Side-chain swaps in an antibody Fv against a Halorubrum protein

The target was the halobacterial output domain-containing protein from Halorubrum.

Target sequence: MTDVDRVAVESSAERGREHRDTYDWTATSPSAGVVETVATATGRDPLALPQLYDSVETDALDSLVRASGCGLSVTFGFAGCEVTAESDGTVSVRPLGADDDAEP

Starting Fv, numbered sequentially along each chain: VH: EVQLQQSGPGLVKPSQTLSLTCAISGDSITRSFGYQNWIRQSPSRGLEWLGRTNKYSPENNDYAVSVKSRITINPDTSKNQFSLQLNSVTPEDTAVYYCARSKWSYAGGILVVYFDVWGQGTMVTVSS VL: QAVVTQPASVSGSPGQSITISCTGTSSDVGRVLVFSWYQQHPGKAPKLIIYEDSKRPSGISYRFSGSKSGNTASLTISGLQAEDEANYYCSSGSGSGSFGGGTKVTVL

Predicted complex (target, then binder):
């Protein structure tokens, strides 16, 4: 079963559900990719999300992720999620607080 | 190249429903980075945004207050189209109706929206 | 939602530069406004000419430039030509598509 890991690891020990999307950073800014991925993962309108600038310096994020080639990732909290933006085009989103303190 | 092509009748009687369709080519309605909108233009009100579809929260389209009680916008992903229905029209609804794609980006630390592709426009007259 | 205000008309002679101002007011005190500009010839749909205050889409002449100071955006058309005679609309990027009333540009 190619999806066994997703189905079989819905146990209590698993991390919160991770959502990933891939972008071309020459066509899409990293800040825009972050907002799009979080909006999709949370089912929330981008226009209704908290402001990204309260969580990260958006110009710095864009410059760093675009300039670094492969191998760079930046991780920060935004909109109740842990977000990772990578120079290869990947944005990963996972609910904050699902790992340690939220476990029953 | 992304293009929007409108279709629908140009004459509607008062109290009936105005119905228009916008077909998208060169992009996917489900993979669009942004929103699909309807905008109308009249001499008395200028350009007036009516509403948009929302793939992020499909049950919660955003509509202008002025038409919220009468408007429905529906995507049709299988045809790569979206529609406008405006119920109970009056002569005050006479206008040129445009569909438009909007994109959003994060500029200056804020989310911004701009309308980068427009349909050709449909003149709709509401008259007995 | 942002309300944007622009002059009803601006005129200039061929070869000159003209500037159209657009001032926004927002209920979000302290919020930076970001503007887009649209050109509309008679009988045609609006066309995006400036977004994110100063960026030009592909195919838009370098004669069109945008800038912003505070909550006032400026569209400058340099080297004014007859084909620039049109209506110009500003919009703030607040999400609901608030458009100005339009500015008719007349080439003398």
């Amino acid at each position: 079963m190619t999806d066994v890991d997703r189905v079989a690891v819905e146990s209590s020990a698993e991390r919160g559900r991770e959502h990933r999307d891939t972008y071309d950073w020459t066509a899409t800014s990293p800040s825009a990719g972050v907002v799009e991925t979080v909006a999709t993962a949370t089912g929330r309108d981008p226009l209704a999300l908290p402001q990204l600038y309260d969580s990260v310096e958006t110009d710095a994020l864009d410059s760093l992720v675009r300039a670094s080639g492969c191998g760079l990732s930046v991780t920060f909290g935004f909109a109740g999620c842990e977000v990772t933006a990578e120079s290869d085009g990947t944005v990963s989103v996972r609910p904050l607080g699902a790992d340690d303190d939220a476990e029953p | 190249e992304v293009q929007l092509q409108q279709s629908g009748p140009g004459l509607v009687k008062p109290s009936q429903t105005l119905s228009l369709t916008c077909a998208i080519s060169g992009d996917s309605i489900t993979r669009s980075f942004g929103y699909q909108n309807w905008i109308r233009q009249s001499p008395s009100r200028g350009l007036e945004w009516l509403g948009r579809t929302n793939k992020y929260s499909p049950e919660n389209n955003d509509y202008a207050v002025s038409v919220k009680s009468r408007i429905t916008i529906n995507p049709d992903t299988s045809k790569n189209q979206f529609s406008l229905q405006l119920n109970s029209v009056t002569p005050e609804d006479t206008a040129v109706y445009y569909c438009a794609r909007s994109k959003w980006s994060y500029a200056g630390g804020i989310l911004v929206v701009y309308f980068d592709v427009w349909g050709q426009g449909t003149m709709v007259t509401v008259s007995s | 939602q942002a309300v944007v205000t622009q002059p009803a008309s601006v005129s200039g002679s061929p070869g000159q530069s003209i500037t159209i101002s657009c001032t926004g007011t927002s209920s979000d005190v302290g919020r930076v406004l970001v503007f887009s500009w649209y050109q509309q010839h008679p009988g045609k749909a609006p066309k995006l000419i400036i977004y994110e205050d100063s960026k030009r889409p592909s195919g838009i002449s370098y004669r069109f430039s945008g800038s912003k100071s505070g909550n006032t955006a400026s569209l400058t058309i340099s080297g004014l030509q007859a084909e620039d005679e049109a209506n110009y609309y500003c919009s703030s990027g607040s999400g609901s598509g608030s458009f100005g009333g339009g500015t008719k540009v007349t080439v003398l």

All structures and binding outcomes here were predicted by computation, and none came from an assay.

1. The first variant combined heavy-chain Tyr56Leu and Ser57Asn in CDR-H2. Tyr56 had hydrogen-bonded to target Glu36 and rested against Ala39 and Pro46, while Ser57 grazed target Gly43. The variant was predicted to bind far less tightly than the starting design. Leu56 touched target Gly43 and Arg44 instead, Asn57 made no lasting contact, and the binder shifted. Losing the tyrosine's ring and hydrogen bond probably removed an anchor.

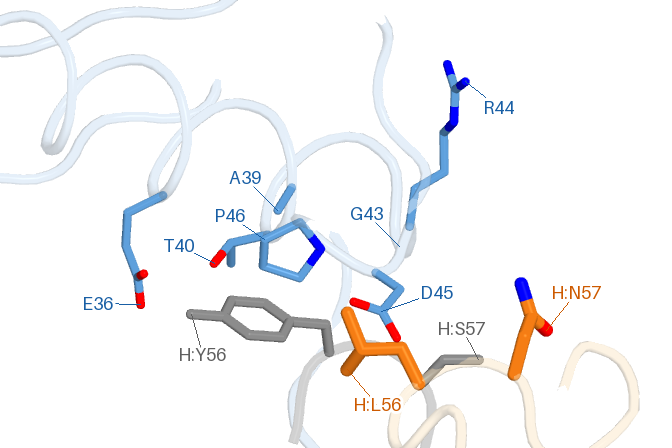
Heavy-chain Tyr56Leu and Ser57Asn, with old side chains gray, new ones orange, and target residues including Glu36, Gly43 and Pro46 blue. Throughout, dashed lines are the polar contacts of just the one model drawn; the description keeps to bonds found in a majority of the models.

2. Heavy-chain Leu111Val in CDR-H3 came with light-chain Ser96Asp in CDR-L3. Leu111 had sat against target Pro46 and Leu47, and Ser96 had no regular partner. With these swaps, binding was predicted to be better, and both were kept. Val111 held those contacts and added target Val35, while Asp96 stayed unengaged. The shorter side chain may have fitted this hydrophobic patch better, though neither swap was tried alone.

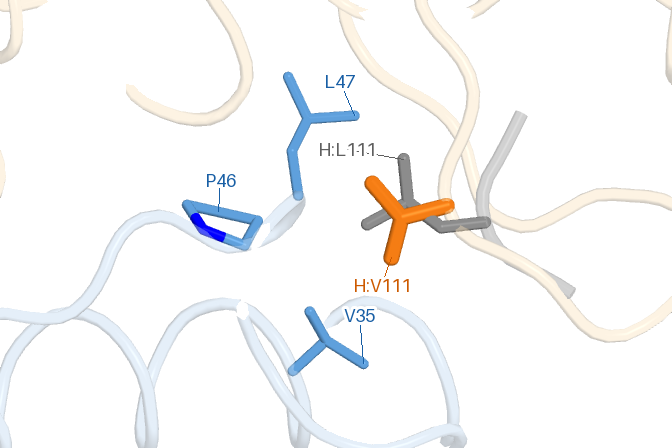
Heavy-chain Leu111Val beside target Val35, Pro46 and Leu47.

3. Heavy-chain Trp104Asn and Tyr106Ile replaced two CDR-H3 aromatics. Trp104 had covered target Ala32, Val35, Glu36 and Pro46, and Tyr106 had covered target Ser31, Ala32, Val35, Leu52 and Thr58. This variant bound far worse, according to the prediction. Asn104 only brushed Pro46, and Ile106 fell short of Leu52 and Thr58. The smaller side chains probably left too much nonpolar surface uncovered.

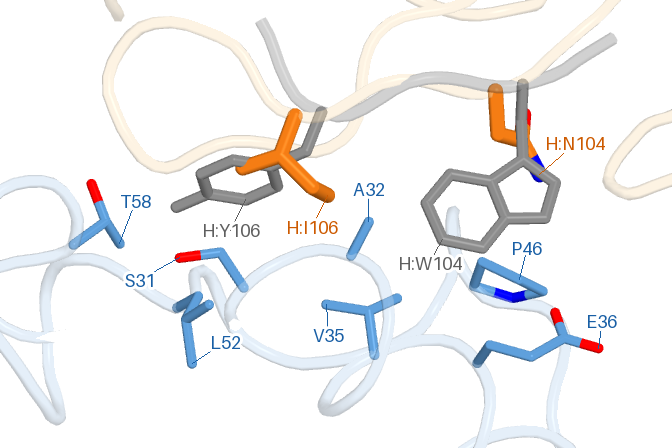
Heavy-chain Trp104Asn and Tyr106Ile with target Ala32, Val35, Pro46 and Leu52.

4. Next came heavy-chain Tyr35Thr in CDR-H1 and Val111Ile. Tyr35 had hydrogen-bonded to target Asp45 and leaned on Leu47, while Val111 touched target Val35, Pro46 and Leu47. The variant was expected to bind far less tightly than the best design so far. Ile111 preserved the valine's contacts and added a backbone hydrogen bond to target Gln51, but Thr35 lost hold of the target, making it the likelier cause.

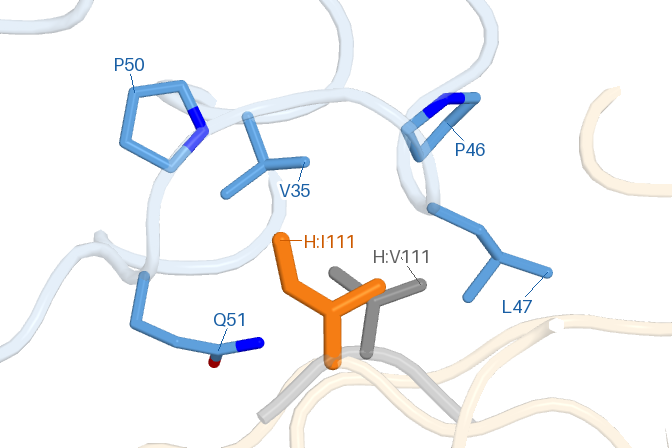
Heavy-chain Val111Ile among target Val35, Pro46, Leu47 and Gln51.

5. Heavy-chain Gly109Arg and Ile110Gln changed two CDR-H3 residues that had only skimmed target Gln51 and Tyr53. With this pair, predicted binding was better, and both were carried forward. Arg109 lay against Tyr53 and hydrogen-bonded to it, Gln110 merely grazed Gln51, and heavy-chain Phe33 regained a contact with target Tyr23. Arginine's long stem and polar tip plausibly engaged a ring that glycine could hardly reach.

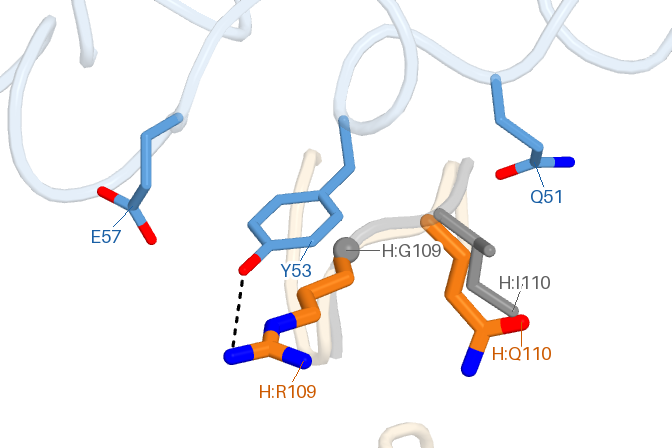
Heavy-chain Gly109Arg and Ile110Gln near target Gln51, Tyr53 and Glu57.

6. This variant carried heavy-chain Arg52Trp, Lys55Tyr and Tyr106Ser. In CDR-H2, Arg52 and Lys55 had formed salt bridges with target Asp45 and Glu36 respectively, while Tyr106 filled the patch around target Val35 and Leu52. It bound far worse in the prediction. No reliable bound arrangement emerged, so the new contacts were unknown. Removing two positive charges and a large ring at once was presumably too costly.

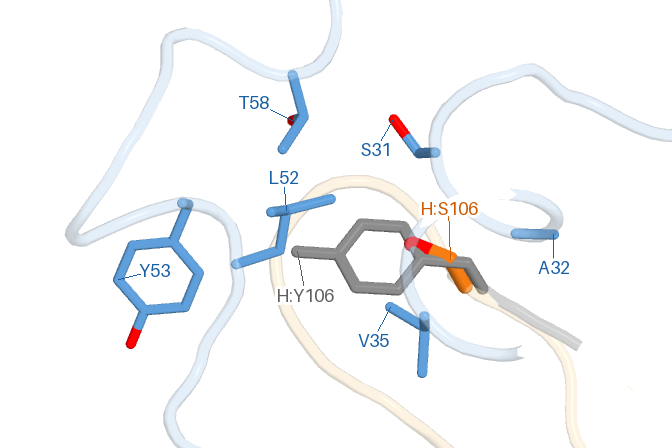
Heavy-chain Tyr106Ser with target Ser31, Val35, Leu52 and Thr58.

7. Heavy-chain Tyr35Asn, Asn54His and Gln110Ala were tried together. Tyr35 and Asn54 had both touched target Asp45, and Gln110 had grazed target Gln51. The variant was computed to bind far less tightly than the best design so far. Asn35 and His54 each hydrogen-bonded to Asp45, but position 35 lost target Leu47, the binder moved, and the heavy-chain Arg52 salt bridge broke. Hydrogen bonds apparently could not make up for the ring and the charge pair.

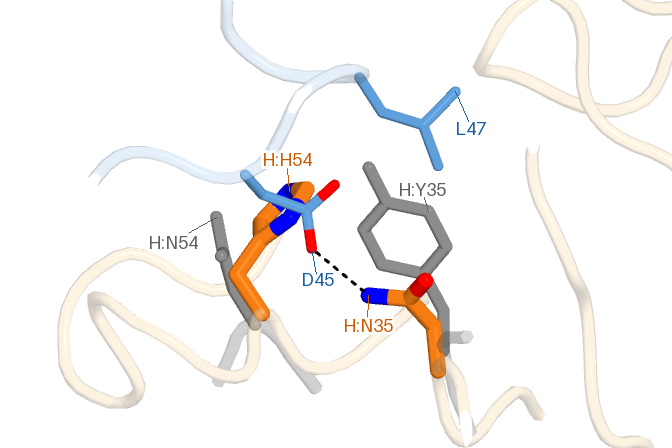
Heavy-chain Tyr35Asn and Asn54His near target Asp45 and Leu47, with the old binder laid onto the new pose.

8. Heavy-chain Tyr35Asp and Tyr106Trp replaced the tyrosine on target Asp45 and Leu47 and the one around target Val35 and Leu52. With these swaps, binding was expected to be poorer. Trp106 retained the tyrosine's partners, whereas Asp35 put a negative charge beside Asp45. Repulsion and the loss of the ring at position 35 seemed the simplest explanation.

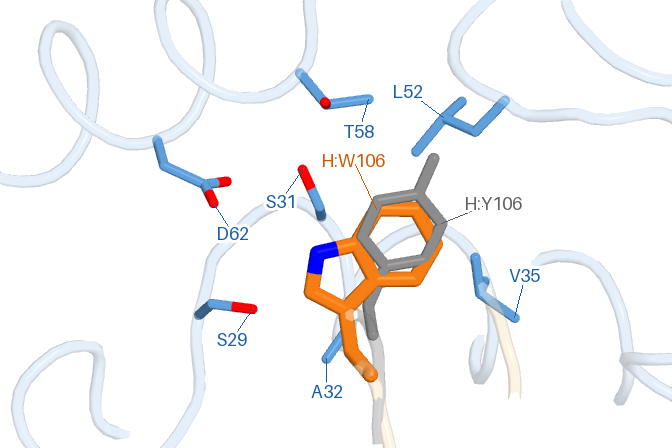
Heavy-chain Tyr106Trp with target Ser31, Val35, Leu52 and Thr58.

9. The swaps here were heavy-chain Tyr56Phe, Tyr106Leu and Arg109Leu. Tyr56 and Arg109 had hydrogen-bonded to target Glu36 and Tyr53 respectively, and Tyr106 had reached target Val35, Leu52 and Thr58. As modelled, the variant bound far worse. Phe56 and Leu109 still touched the target but lacked those hydrogen bonds, and Leu106 met only target Ser31 and Ala32. Hydrophobic contact alone appeared insufficient, though the three effects could not be separated.

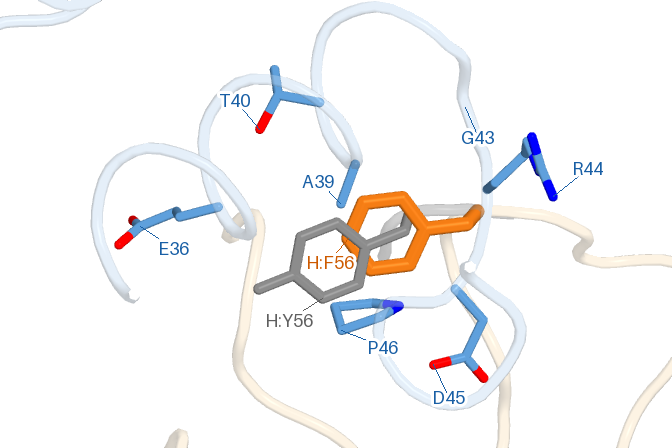
Heavy-chain Tyr56Phe beside target Glu36, Ala39, Thr40 and Pro46.

10. Heavy-chain Asn54His was combined with Ser105Thr and Gly108Tyr. Asn54 had rested against target Asp45, and the two CDR-H3 residues had no stable contacts. The variant was predicted to bind more tightly than the best design so far and took its place. His54 stayed against Asp45, Thr105 and Tyr108 remained unengaged, and heavy-chain Phe33 gained a backbone hydrogen bond to target Glu36. The swapped residues' own contacts did not explain the gain; an effect on loop shape was possible.

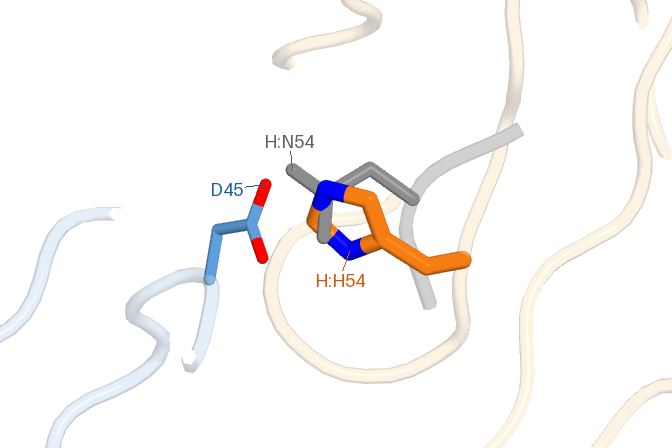
Heavy-chain Asn54His next to target Asp45.

11. Heavy-chain Arg52Thr and Arg109Trp came with light-chain Ser94Tyr. Arg52 had paired with target Asp45, Arg109 had held target Tyr53, and Ser94 had brushed target Leu47. With all three made, predicted binding was far poorer. The complex was too uncertain to read contacts from. Losing the salt bridge was a reasonable suspect, as in variant 6, but either new aromatic could also have interfered.

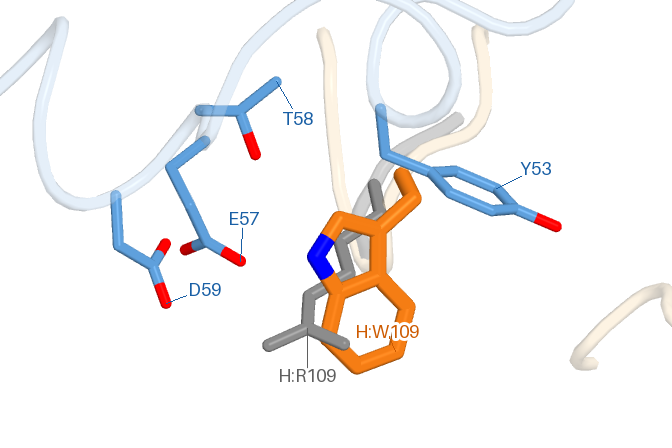
Heavy-chain Arg109Trp with target Tyr53, Glu57, Thr58 and Asp59.

12. Heavy-chain Phe33Tyr in CDR-H1 was paired with Tyr106Trp. Phe33 had nestled among target Tyr23, Thr28, Ala32 and Glu36, with Tyr106 around target Val35 and Leu52. The variant bound far worse, going by the computation. Trp106 again kept the tyrosine's contacts, but Tyr33 left its site, the binder shifted, and heavy-chain Ser32 and Tyr35 lost their hydrogen bonds to the target. The Phe33 site may have had no room for a hydroxyl.

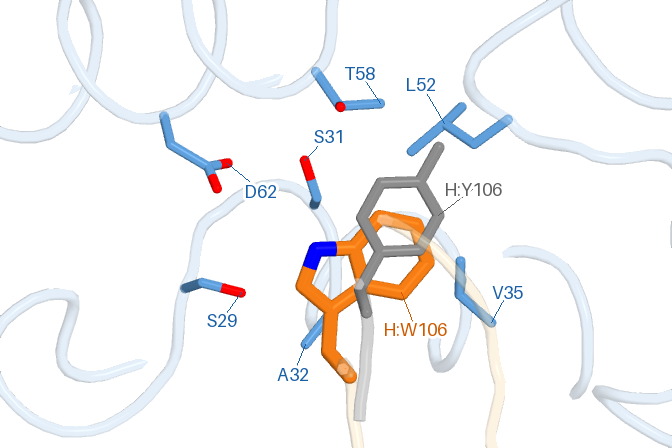
Heavy-chain Tyr106Trp among target Ala32, Val35, Leu52 and Thr58.

13. Heavy-chain Tyr106Asn and Val111Met altered the ring around target Val35 and Leu52 and the valine on target Pro46 and Leu47. This variant was expected to bind far less tightly than the best design so far. Asn106 only grazed target Thr58, while Met111 traded Pro46 for Val35. A small polar residue probably could not fill the space the ring had occupied.

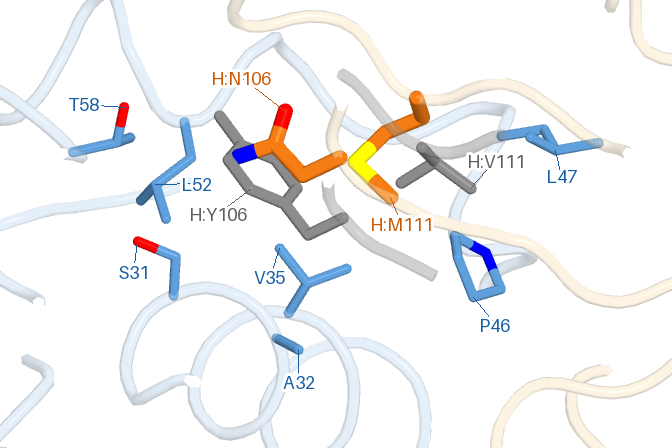
Heavy-chain Tyr106Asn and Val111Met with target Val35, Pro46, Leu47 and Thr58.

14. Heavy-chain Phe33Val, Arg52Lys and Tyr56Val came next. Phe33 and Tyr56 had both contacted target Glu36 and its surroundings, and Arg52 had paired with target Asp45. With these swaps, binding was computed to be far poorer. Lys52 maintained the salt bridge, but neither valine kept a lasting contact, which pointed to the two missing rings.

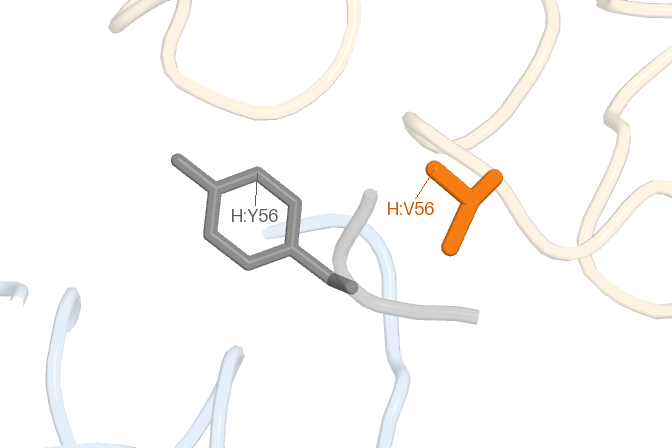
Heavy-chain Tyr56Val, with the old binder laid onto the new pose and no target residue close enough to draw.

15. Heavy-chain Arg52Lys was tried with Lys55Gln. Arg52 had formed a salt bridge with target Asp45, and Lys55 had one with target Glu36 plus a hydrogen bond to Thr40. The variant bound about equally well in the prediction and was not adopted. Lys52 kept its bridge, while Gln55 let go of the target. This suggested that either positive residue could serve at 52, and that the Lys55 contacts were dispensable here.

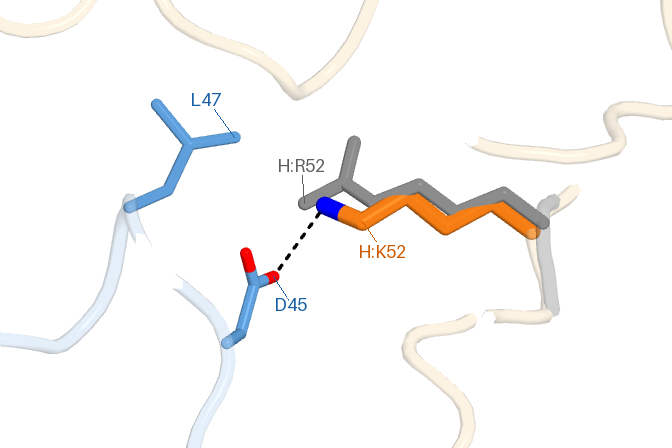
Heavy-chain Arg52Lys near target Asp45 and Leu47.

16. Heavy-chain Ser57Ile and Arg109Pro were joined by light-chain Gly30Tyr in CDR-L1. Arg109 had hydrogen-bonded to target Tyr53, while Ser57 and Gly30 lightly touched target Gly43 and Gln51 respectively. The variant was predicted to bind less tightly than the best design so far. Ile57 met target Arg44, Tyr30 found no partner, and Pro109 touched Tyr53 without the hydrogen bond. Proline may also have distorted the loop, since heavy-chain Tyr106 lost target Val35.

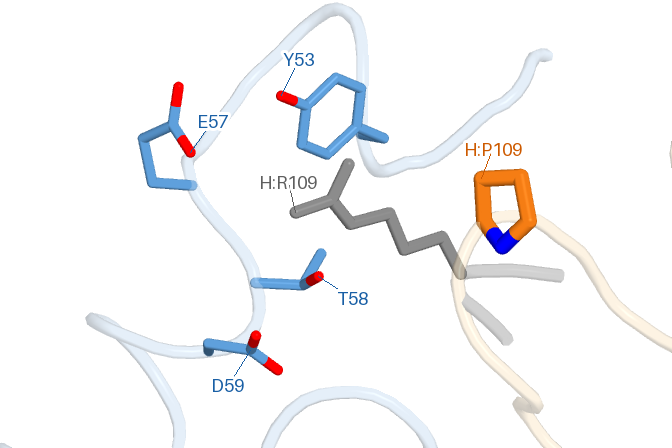
Heavy-chain Arg109Pro with target Tyr53, Glu57, Thr58 and Asp59.

17. Heavy-chain Tyr35Asp was paired with light-chain Arg31Lys. Tyr35 had engaged target Asp45 and Leu47, and Arg31 had skimmed target Gln51. With both made, binding was expected to be far poorer. Lys31 stayed marginal, Asp35 again faced the like charge of Asp45, and heavy-chain Ser32 lost target Glu36. Since neutral replacements for Tyr35 had also accompanied large drops, the missing ring probably mattered alongside repulsion.

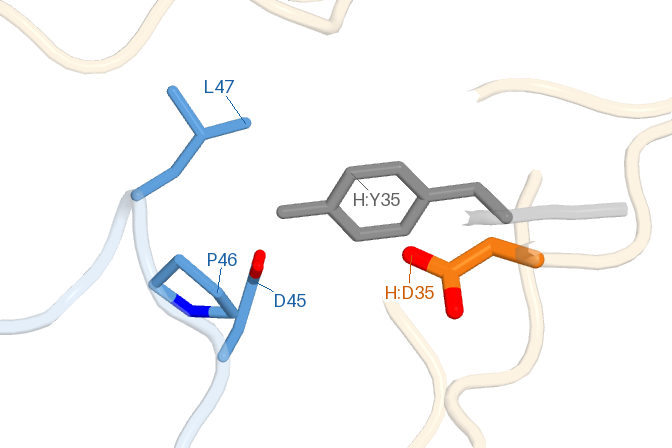
Heavy-chain Tyr35Asp beside target Asp45, Pro46 and Leu47.

18. Heavy-chain Tyr106Thr came with Val113Trp in CDR-H3. Tyr106 had covered the patch around target Val35 and Leu52, and Val113 had touched target Leu47. The variant bound far worse, as modelled. Thr106 retained only target Ala32. Trp113 reached target Pro46 as well as Leu47, but heavy-chain Tyr35 switched its hydrogen bond from target Asp45 to Glu36. Lost coverage at 106 and crowding at 113 may both have contributed.

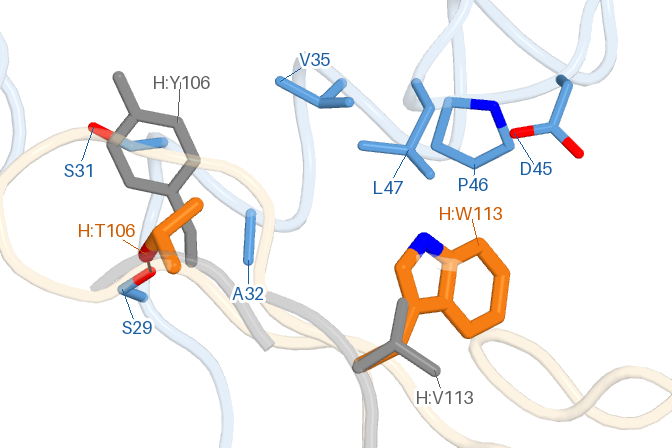
Heavy-chain Tyr106Thr and Val113Trp with target Ala32, Val35, Pro46 and Leu47.

The best design overall was variant 10, predicted to bind far better than the start, with a confidently modelled interface. It carried heavy-chain Asn54His, Ser105Thr, Gly108Tyr, Gly109Arg, Ile110Gln and Leu111Val, plus light-chain Ser96Asp.

Final sequence: VH: EVQLQQSGPGLVKPSQTLSLTCAISGDSITRSFGYQNWIRQSPSRGLEWLGRTHKYSPENNDYAVSVKSRITINPDTSKNQFSLQLNSVTPEDTAVYYCARSKWTYAYRQVVVYFDVWGQGTMVTVSS VL: QAVVTQPASVSGSPGQSITISCTGTSSDVGRVLVFSWYQQHPGKAPKLIIYEDSKRPSGISYRFSGSKSGNTASLTISGLQAEDEANYYCSSGSGDGSFGGGTKVTVL

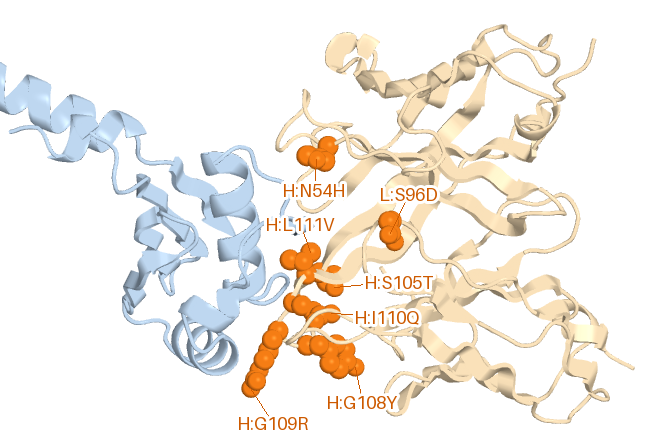
The whole final complex, with the target pale blue, the binder pale orange, and side chains that differ from the start as orange spheres.

The predictions favored an interface carried by the heavy chain and built on aromatics. These were Phe33 against target Tyr23 and Ala32, Trp104 across target Val35 and Pro46, and Tyr106 reaching target Leu52 and Thr58. Heavy-chain Tyr35 and Tyr56 combined ring contacts with hydrogen bonds to target Asp45 and Glu36 respectively. Around that core, the favored heavy-chain residues were arginine or lysine at 52 for target Asp45, arginine at 109 for target Tyr53, and compact valines at 111 and 113 for target Leu47. Heavy-chain Lys55 looked replaceable, and the light chain made little direct contact.

On the heavy chain, the predictions argued against shrinking the aromatics, adding a hydroxyl at 33, placing an acid at 35 or removing the charge at 52. Tryptophan at 106 preserved contacts but never appeared in an improved variant. Because every variant combined swaps, these preferences for individual positions remained inferences.